User: Here is the target, a PqqD family protein from Tolumonas: MFLVRNPDVPSTEMKGEHVVMDLVSGKYFSLQGTAGVIWQLLSSPHTEAELVTKLAQQYQLDEANCYHDTHPFLEQLLAKGLIVQRD

And here is the starting nanobody: QVQLVESGGGLVQAGGSLRLSCAASRRSLSKYDVAWFRQAPGKEREFVAKIYAVDNTTTYGDSVKGRFTISRDNAEYLVYLQMDSLKPEDTAVYYCAAVHMFSLVLVGEGAHYWGQGTQVTVSS

Folding the sequences together gives this model.
């Protein structure tokens, strides 16, 4: 099961910060740091496992802890329609 | 729930130094990006410095770059703002703010958790 940005969601990057528009509310949200890296990776389809592996490698994190922190955030992005599932 | 408390503010002569501290009352800040903001009377809140939880990299506002240093001590659950070469223009209330490193922030809010602030006054 792959995750990817919702192509209908406008986003832009400024000074290492990504700004995305929630299409339902019309409100803008900022993704910085680790959240911004996930957003950048999801410009192309990834499984959650692939995301976690890439984050853990980039930041030299324990993979289990990285998974625990990443999962609720991905569920939040899905619930807001900022990202979508494929397959 | 995160409650932040700043300390270390006070009166200092221009050219002097102060160190501010930020602590969470009930938890470690190890998974939080932590930032300092400041607000002088009649001015908008200004970004000062941020330290990222994931790798401890830092960013600074242009007006303080080279003079201020943000750091953390995860063993003590503290984030510090070392302020050197202080100027009267640095006079403000300084706020500690925190965001979990895996989160969305509404544009304009800056952070999810805010301290009550500590006064820094720099006199000539």
């Amino acid at each position: 099961m792959f995750l990817v940005r919702n192509p209908d969601v406008p986003s832009t990057e400024m000074k290492g910060e990504h700004v995305v528009m929630d299409l339902v509310s019309g409100k803008y949200f900022s993704l910085q740091g680790t959240a911004g890296v996930i957003w950048q990776l999801l410009s192309s389809p990834h499984t959650e496992a692939e995301l976690v592996t890439k984050l853990a490698q980039q930041y030299q994190l324990d993979e289990a802890n990285c998974y625990h922190d990443t999962h609720p955030f991905l569920e939040q992005l899905l619930a807001k329609g900022l990202i979508v599932q494929r397959d | 729930q995160v409650q932040l408390v700043e300390s270390g503010g006070g009166l200092v002569q221009a050219g002097g130094s102060l160190r501010l501290s930020c602590a969470a009352s009930r938890r470690s800040l190890s998974k939080y990006d932590v930032a300092w903001f400041r607000q002088a009377p009649g001015k908008e809140r200004e970004f000062v410095a941020k330290i990222y939880a994931v790798d401890n990299t830092t960013t600074y506002g242009d007006s303080v770059k080279g003079r201020f240093t943000i750091s953390r001590d995860n063993a003590e659950y503290l984030v510090y703002l070392q302020m050197d070469s202080l100027k009267p223009e640095d006079t403000a209330v300084y706020y500690c703010a925190a965001v979990h490193m895996f989160s969305l922030v509404l544009v304009g809010e800056g952070a999810h958790y805010w301290g009550q602030g500590t006064q820094v006054t720099v006199s000539s």

Where does it sit?

Model: The nanobody's CDR3 runs along the target strand from Lys27 to Leu31 and reaches helices bearing Thr34, Ile38, Phe73 and Leu77. CDR1 meets target Asp69, while CDR2 lies near target Gly33 and Tyr59. All structures and binding effects here are computed, not measured. Numbering is sequential along each chain, and edits always refer to the binder.

User: Leu104 touches target Phe29, Leu31, Phe73, Gln76, Leu77, Lys80 and Leu82. Val105 bonds backbone to backbone with target Ser30, and Leu106 rests on target Lys27 and Phe29. I claim Leu104Val + Val105Ile + Leu106Phe is predicted to bind better. Agree or disagree?

Model: Disagree; it is predicted to bind worse. Ile105 and Phe106 keep their partners, but Val104 reaches only target Phe29, Leu31 and Phe73. Valine is probably too short for this pocket.

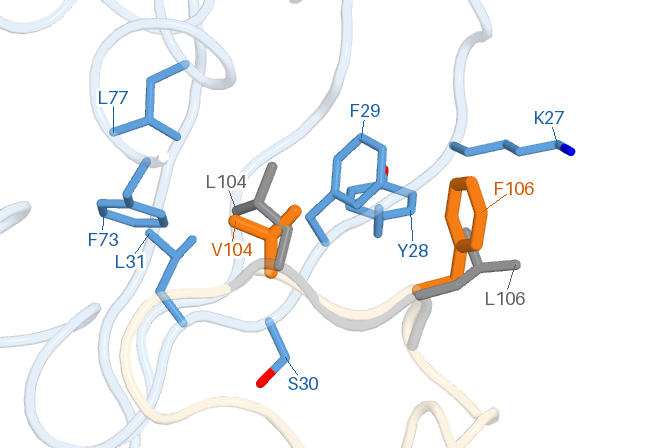
Leu104Val and Leu106Phe near target Lys27, Phe29 and Leu31, with old side chains gray, new ones orange and target residues blue. Throughout, dashed lines are the polar contacts of just the one model drawn; the discussion ignores those that don't recur across predictions.

User: Lys31 forms a salt bridge with target Asp69, and Phe102 sits against target Thr34, Ile38, Asp69, Thr70 and Phe73. What does Lys31Asn + Phe102Val + Leu106Ile do to predicted affinity?

Model: It lowers it sharply. The salt bridge disappears, Val102 keeps only target Thr34 and Phe73, and Ile106 loses target Lys27. Losing both a charge pair and a buried ring likely explains much of the drop.

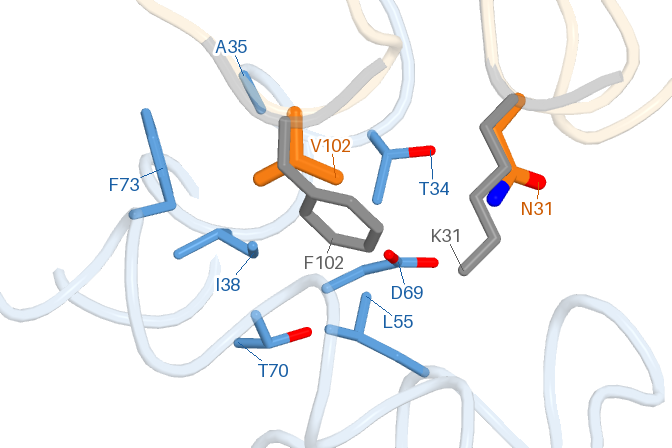
Phe102Val and Lys31Asn near target Ile38, Asp69 and Phe73.

User: Tyr52 lies on target Gly33. Should I expect Lys31Arg + Tyr52Leu + Leu106Pro to boost binding?

Model: No, expect a decline. Arg31 preserves the salt bridge and Leu52 still meets target Gly33, but Pro106 loses target Lys27. Proline may suit the strand pairing poorly, though the edits can't be separated.

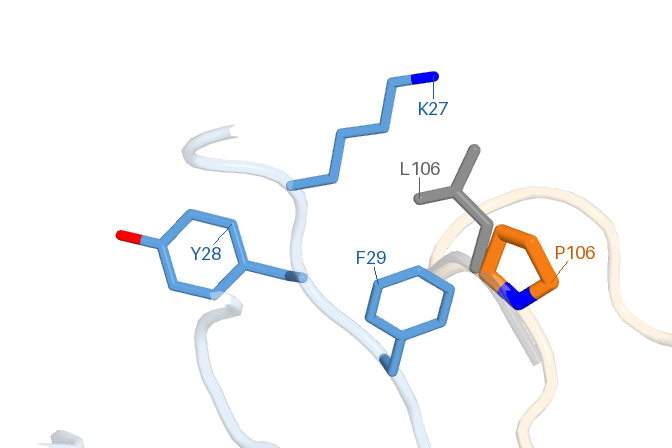
Leu106Pro beside target Lys27, Tyr28 and Phe29.

User: Val107 touches target Val19, Tyr28 and Phe29, with a backbone bond to Tyr28. I only have budget for predicted improvements. Does Tyr52Arg + Leu104His + Val107Leu qualify?

Model: It doesn't; predicted binding falls steeply, and no reliable pose emerges. Polar histidine in the largely greasy pocket at 104 is one plausible cause.

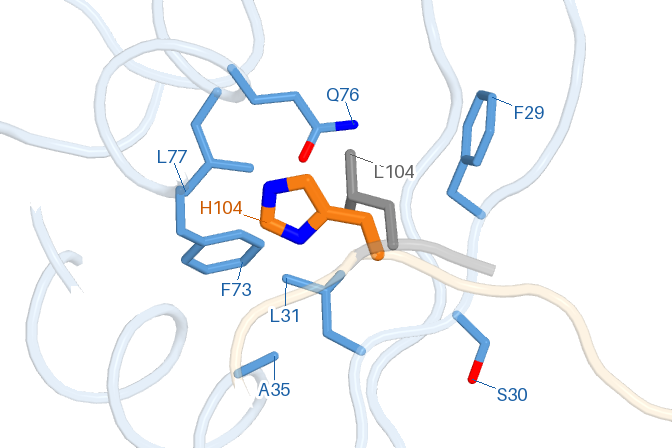
Leu104His overlaid on the working design's pose, near target Phe29, Leu31 and Leu77.

User: Take the residues on target Gly33 and Tyr28 again. I claim Tyr52Thr + Val107Ala is predicted to bind better. Agreed?

Model: No, it is predicted to bind far worse. Thr52 has no lasting contact, and Ala107 keeps its backbone bond but loses target Val19 and Phe29. Both smaller side chains seem to leave surface uncovered.

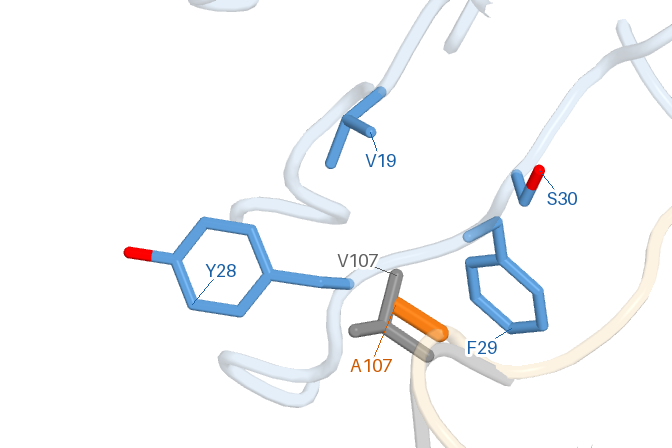
Val107Ala near target Val19, Tyr28 and Phe29.

User: Tyr52 covers target Gly33, and Leu104 fills the pocket by target Leu31 and Leu77. What does Tyr52Phe + Leu104Met do to predicted affinity?

Model: It raises it, and this becomes the working design. Both residues keep the same partners, so the contacts don't explain the gain. Flexible methionine may fit the pocket more snugly, or the tyrosine hydroxyl may be unhelpful.

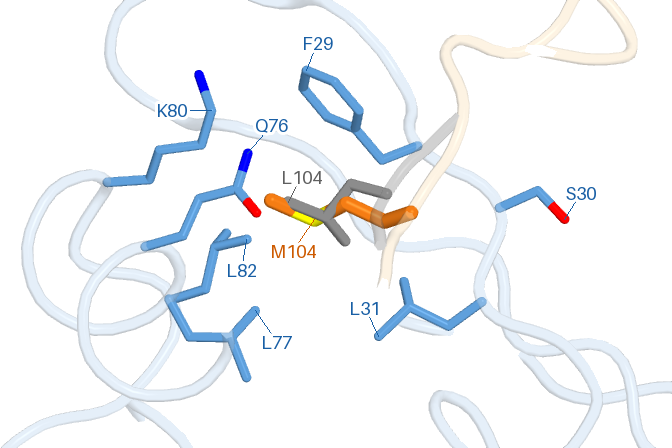
Leu104Met among target Phe29, Leu31, Leu77 and Leu82.

User: Lys31 still pairs with target Asp69, Phe102 lies between the helices, and Val107 touches target Tyr28 and Phe29. Should I expect a boost from Lys31Asn + Phe102Gly + Val107Leu?

Model: No, expect a large decline, with no trustworthy pose. Glycine removes the whole ring and asparagine removes the charge, which probably leaves little to grip the helices.

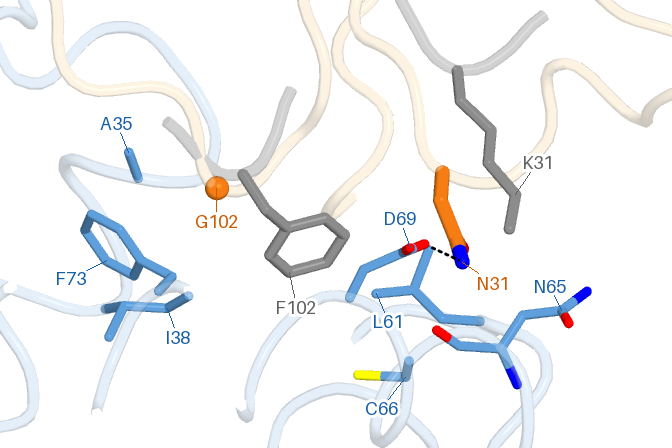
Phe102Gly and Lys31Asn near target Ile38, Asp69 and Phe73.

User: Next to Phe102, Ser103 only grazes target Ala35 and Phe73. Does Phe102Ser + Ser103Trp earn a place in my budget?

Model: It doesn't; predicted binding drops heavily, and the pose is uncertain. A ring at 103 apparently cannot stand in for one at 102.

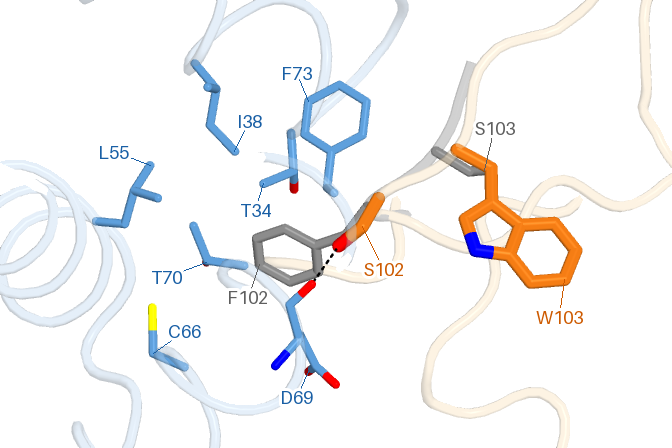
Phe102Ser and Ser103Trp near target Thr34, Ile38 and Phe73.

User: Val105 and Leu106 follow the target strand at Ser30 and Phe29. I claim Ser103Pro + Val105Thr + Leu106Phe is predicted to bind better. Agree or disagree?

Model: Disagree; it is predicted to be much worse, with no dependable placement. Proline could distort the loop's approach to the strand, but that is a guess.

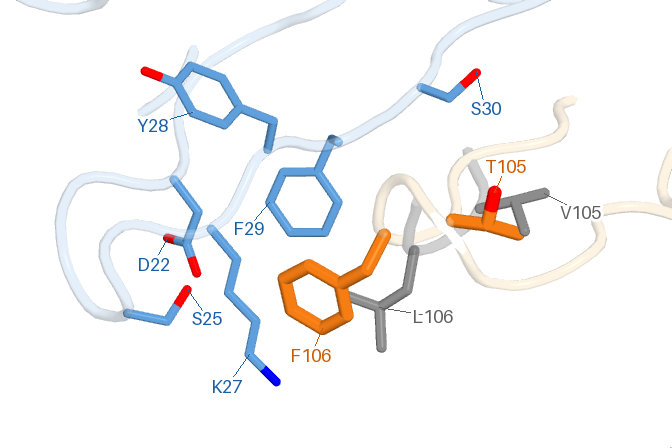
Leu106Phe and Val105Thr beside target Lys27, Phe29 and Ser30.

User: Met101 brushes target Thr34, Ala35 and Asp69, while Met104 occupies the pocket. What does Met101Tyr + Met104Arg do to predicted affinity?

Model: It lowers it greatly, and the complex can't be modelled with confidence. Arginine would put a charge among hydrophobic residues and near target Lys80, a likely penalty.

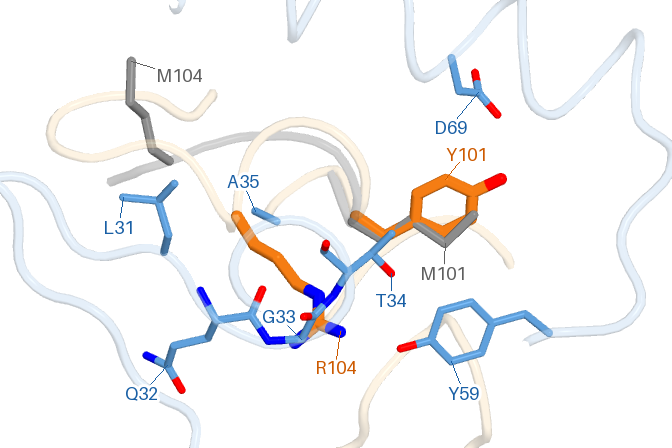
Met104Arg and Met101Tyr overlaid on the working design's pose, near target Leu31, Thr34 and Ala35.

User: Binder Val34 has no stable contact, Phe102 meets target Ile38 and Thr70, and Leu106 meets target Lys27 and Phe29. Should I expect Val34Ile + Phe102Tyr + Leu106Lys to boost binding?

Model: Yes, a boost is predicted, and all three edits join the working design. Tyr102 keeps the ring's partners, and Ile34 stays off the target. Lys106 keeps its contacts despite the like charge of target Lys27, while Met104 loses target Phe73. These contacts don't account for the gain.

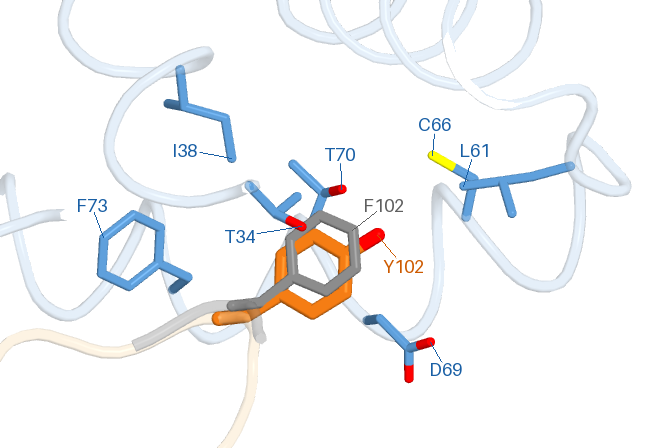
Phe102Tyr among target Thr34, Ile38, Asp69, Thr70 and Phe73.

User: Asp55 touches target Tyr59, Tyr102 sits between the helices, and Val107 lies on target Tyr28 and Phe29. Does Asp55Gly + Tyr102Trp + Val107Glu qualify for my budget?

Model: It doesn't; predicted binding goes down. Trp102 gains target Leu55 and Tyr59 but gives up Phe73. Gly55 loses contact, and Glu107 leaves target Phe29 and sits near target Glu17. Repulsion there may contribute, so tryptophan can't be judged alone.

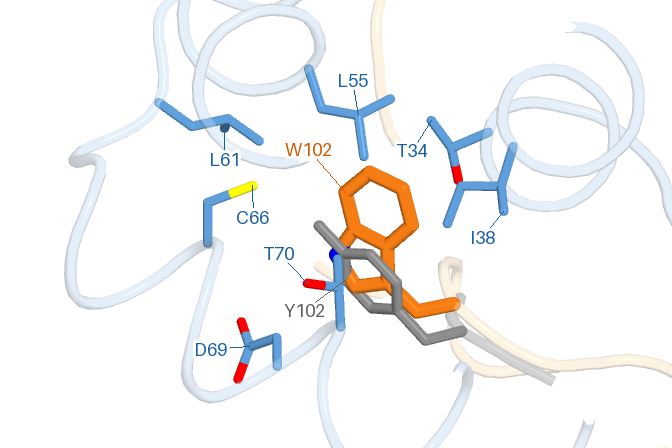
Tyr102Trp near target Ile38, Leu55 and Thr70.

User: Ser103 skims target Ala35 and Phe73, and Val107 holds the strand. I claim Ser103Gly + Val107Thr is predicted to bind better. Agreed?

Model: No, the prediction is far worse, with no convincing pose. Threonine has valine's shape but puts a hydroxyl near aromatic rings, and glycine may loosen the loop. Either could matter.

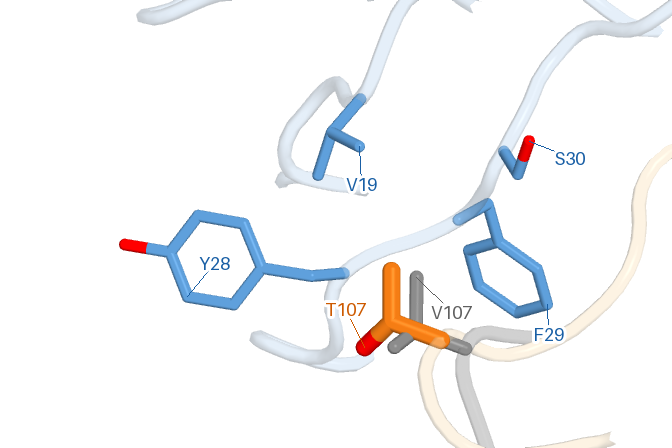
Val107Thr near target Val19, Tyr28 and Phe29.

User: Lys31 and Tyr102 both meet target Asp69. What does Lys31Arg + Tyr102Lys do to predicted affinity?

Model: It lowers it a great deal. Arg31 keeps the salt bridge, and Lys102 hydrogen-bonds to target Thr70 but loses Phe73. Binder Phe52 and Asp55 also lose contacts. A polar bond seems a poor trade for a broad ring.

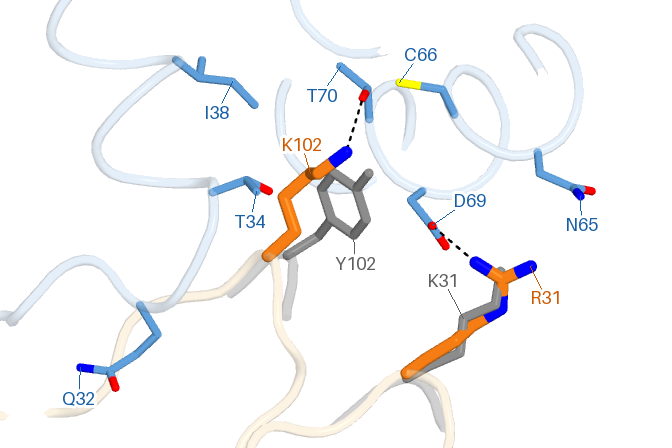
Tyr102Lys and Lys31Arg near target Ile38, Asp69 and Thr70.

User: Val54 touches target Tyr59 and Leu61, Ser103 grazes target Ala35, and Lys106 sits by target Lys27. Should I expect a boost from Val54Ile + Ser103Gly + Lys106Leu?

Model: No, expect a decline. Ile54 adds target Thr34, and Leu106 removes the like-charge pairing, although binder Phe52 loses target Gln32. The contacts give no clear reason, but added flexibility at Gly103 is a candidate.

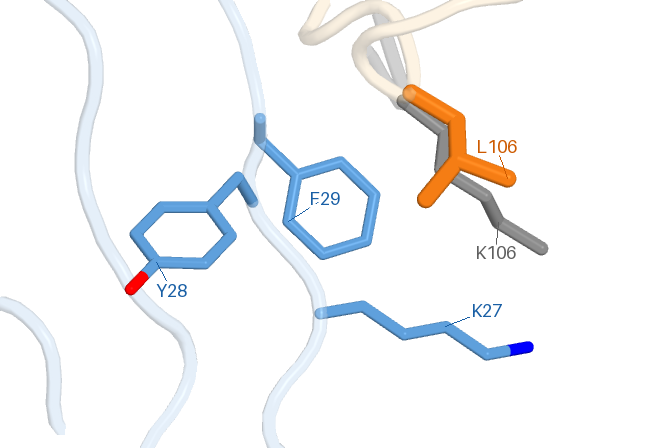
Lys106Leu beside target Lys27, Tyr28 and Phe29.

User: Binder Ser28, Asp33 and Thr57 make no consistent contact with the target. Does Ser28Thr + Asp33Asn + Thr57Ser qualify for my budget?

Model: It qualifies; predicted binding goes up, making this the working design. The new residues also stay off the target, but binder Met101 gains backbone hydrogen bonds to target Thr34 and Ala35, and binder Val54 reaches target Thr34. The effect is probably indirect, through loop positioning.

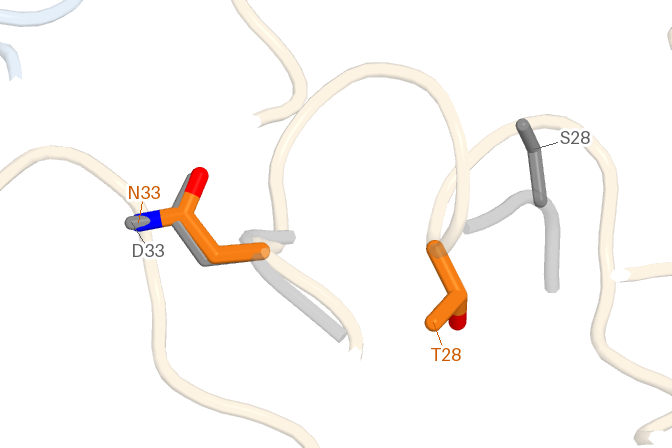
Ser28Thr and Asp33Asn, with no target residue close enough to draw.

User: Phe52 covers target Gln32 and Gly33, and Ser103 lightly touches target Ser30, Ala35 and Phe73. I claim Phe52Val + Ser103Asp is predicted to bind better. Agree or disagree?

Model: Disagree; it is predicted to bind far worse. Asp103 hydrogen-bonds to target Gln76, but Val52 hardly reaches target Gly33. Binder Val54 loses target Thr34 and Leu61, and Met101 loses its bond to Thr34. The ring at 52 may help seat both loops.

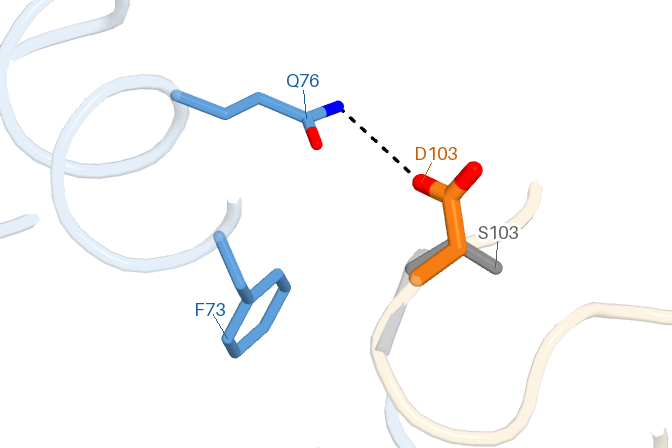
Ser103Asp near target Phe73 and Gln76.

User: Which design comes out best overall?

Model: The one carrying Ser28Thr + Asp33Asn + Val34Ile + Tyr52Phe + Thr57Ser + Phe102Tyr + Leu104Met + Leu106Lys. It is predicted to bind far better than the start, with a confidently modelled interface.

Its sequence is: QVQLVESGGGLVQAGGSLRLSCAASRRTLSKYNIAWFRQAPGKEREFVAKIFAVDNSTTYGDSVKGRFTISRDNAEYLVYLQMDSLKPEDTAVYYCAAVHMYSMVKVGEGAHYWGQGTQVTVSS

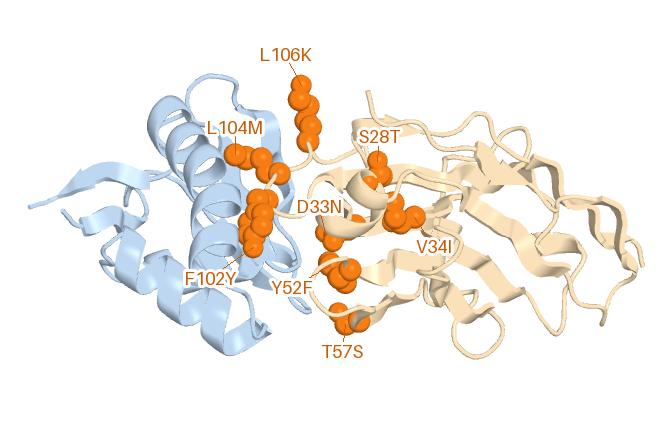
The whole final complex, with the target pale blue, the binder pale orange and side chains that differ from the start as orange spheres.

User: What does this target want from a binder?

Model: The predictions favor two anchors in CDR3. One is tyrosine or phenylalanine at 102, against target Thr34, Ile38 and Phe73. The other is methionine or leucine at 104, in the pocket by target Leu31, Leu77 and Leu82. Binder Val105 and Val107 pair through their backbones with target Ser30 and Tyr28, and Met101 bonds to the backbone at target Thr34 and Ala35.

Around these, the predictions favor a positive charge at binder 31 for target Asp69, an aromatic ring at 52 over target Gly33, and Val54 and Asp55 against target Tyr59. Position 106 accepts leucine or lysine, and mild edits outside the interface may help.

They argue against small or charged residues at either anchor, proline in this stretch of CDR3, and replacing Ser103 or Val107. Every variant changes several residues at once, so these preferences are inferred from patterns rather than isolated effects.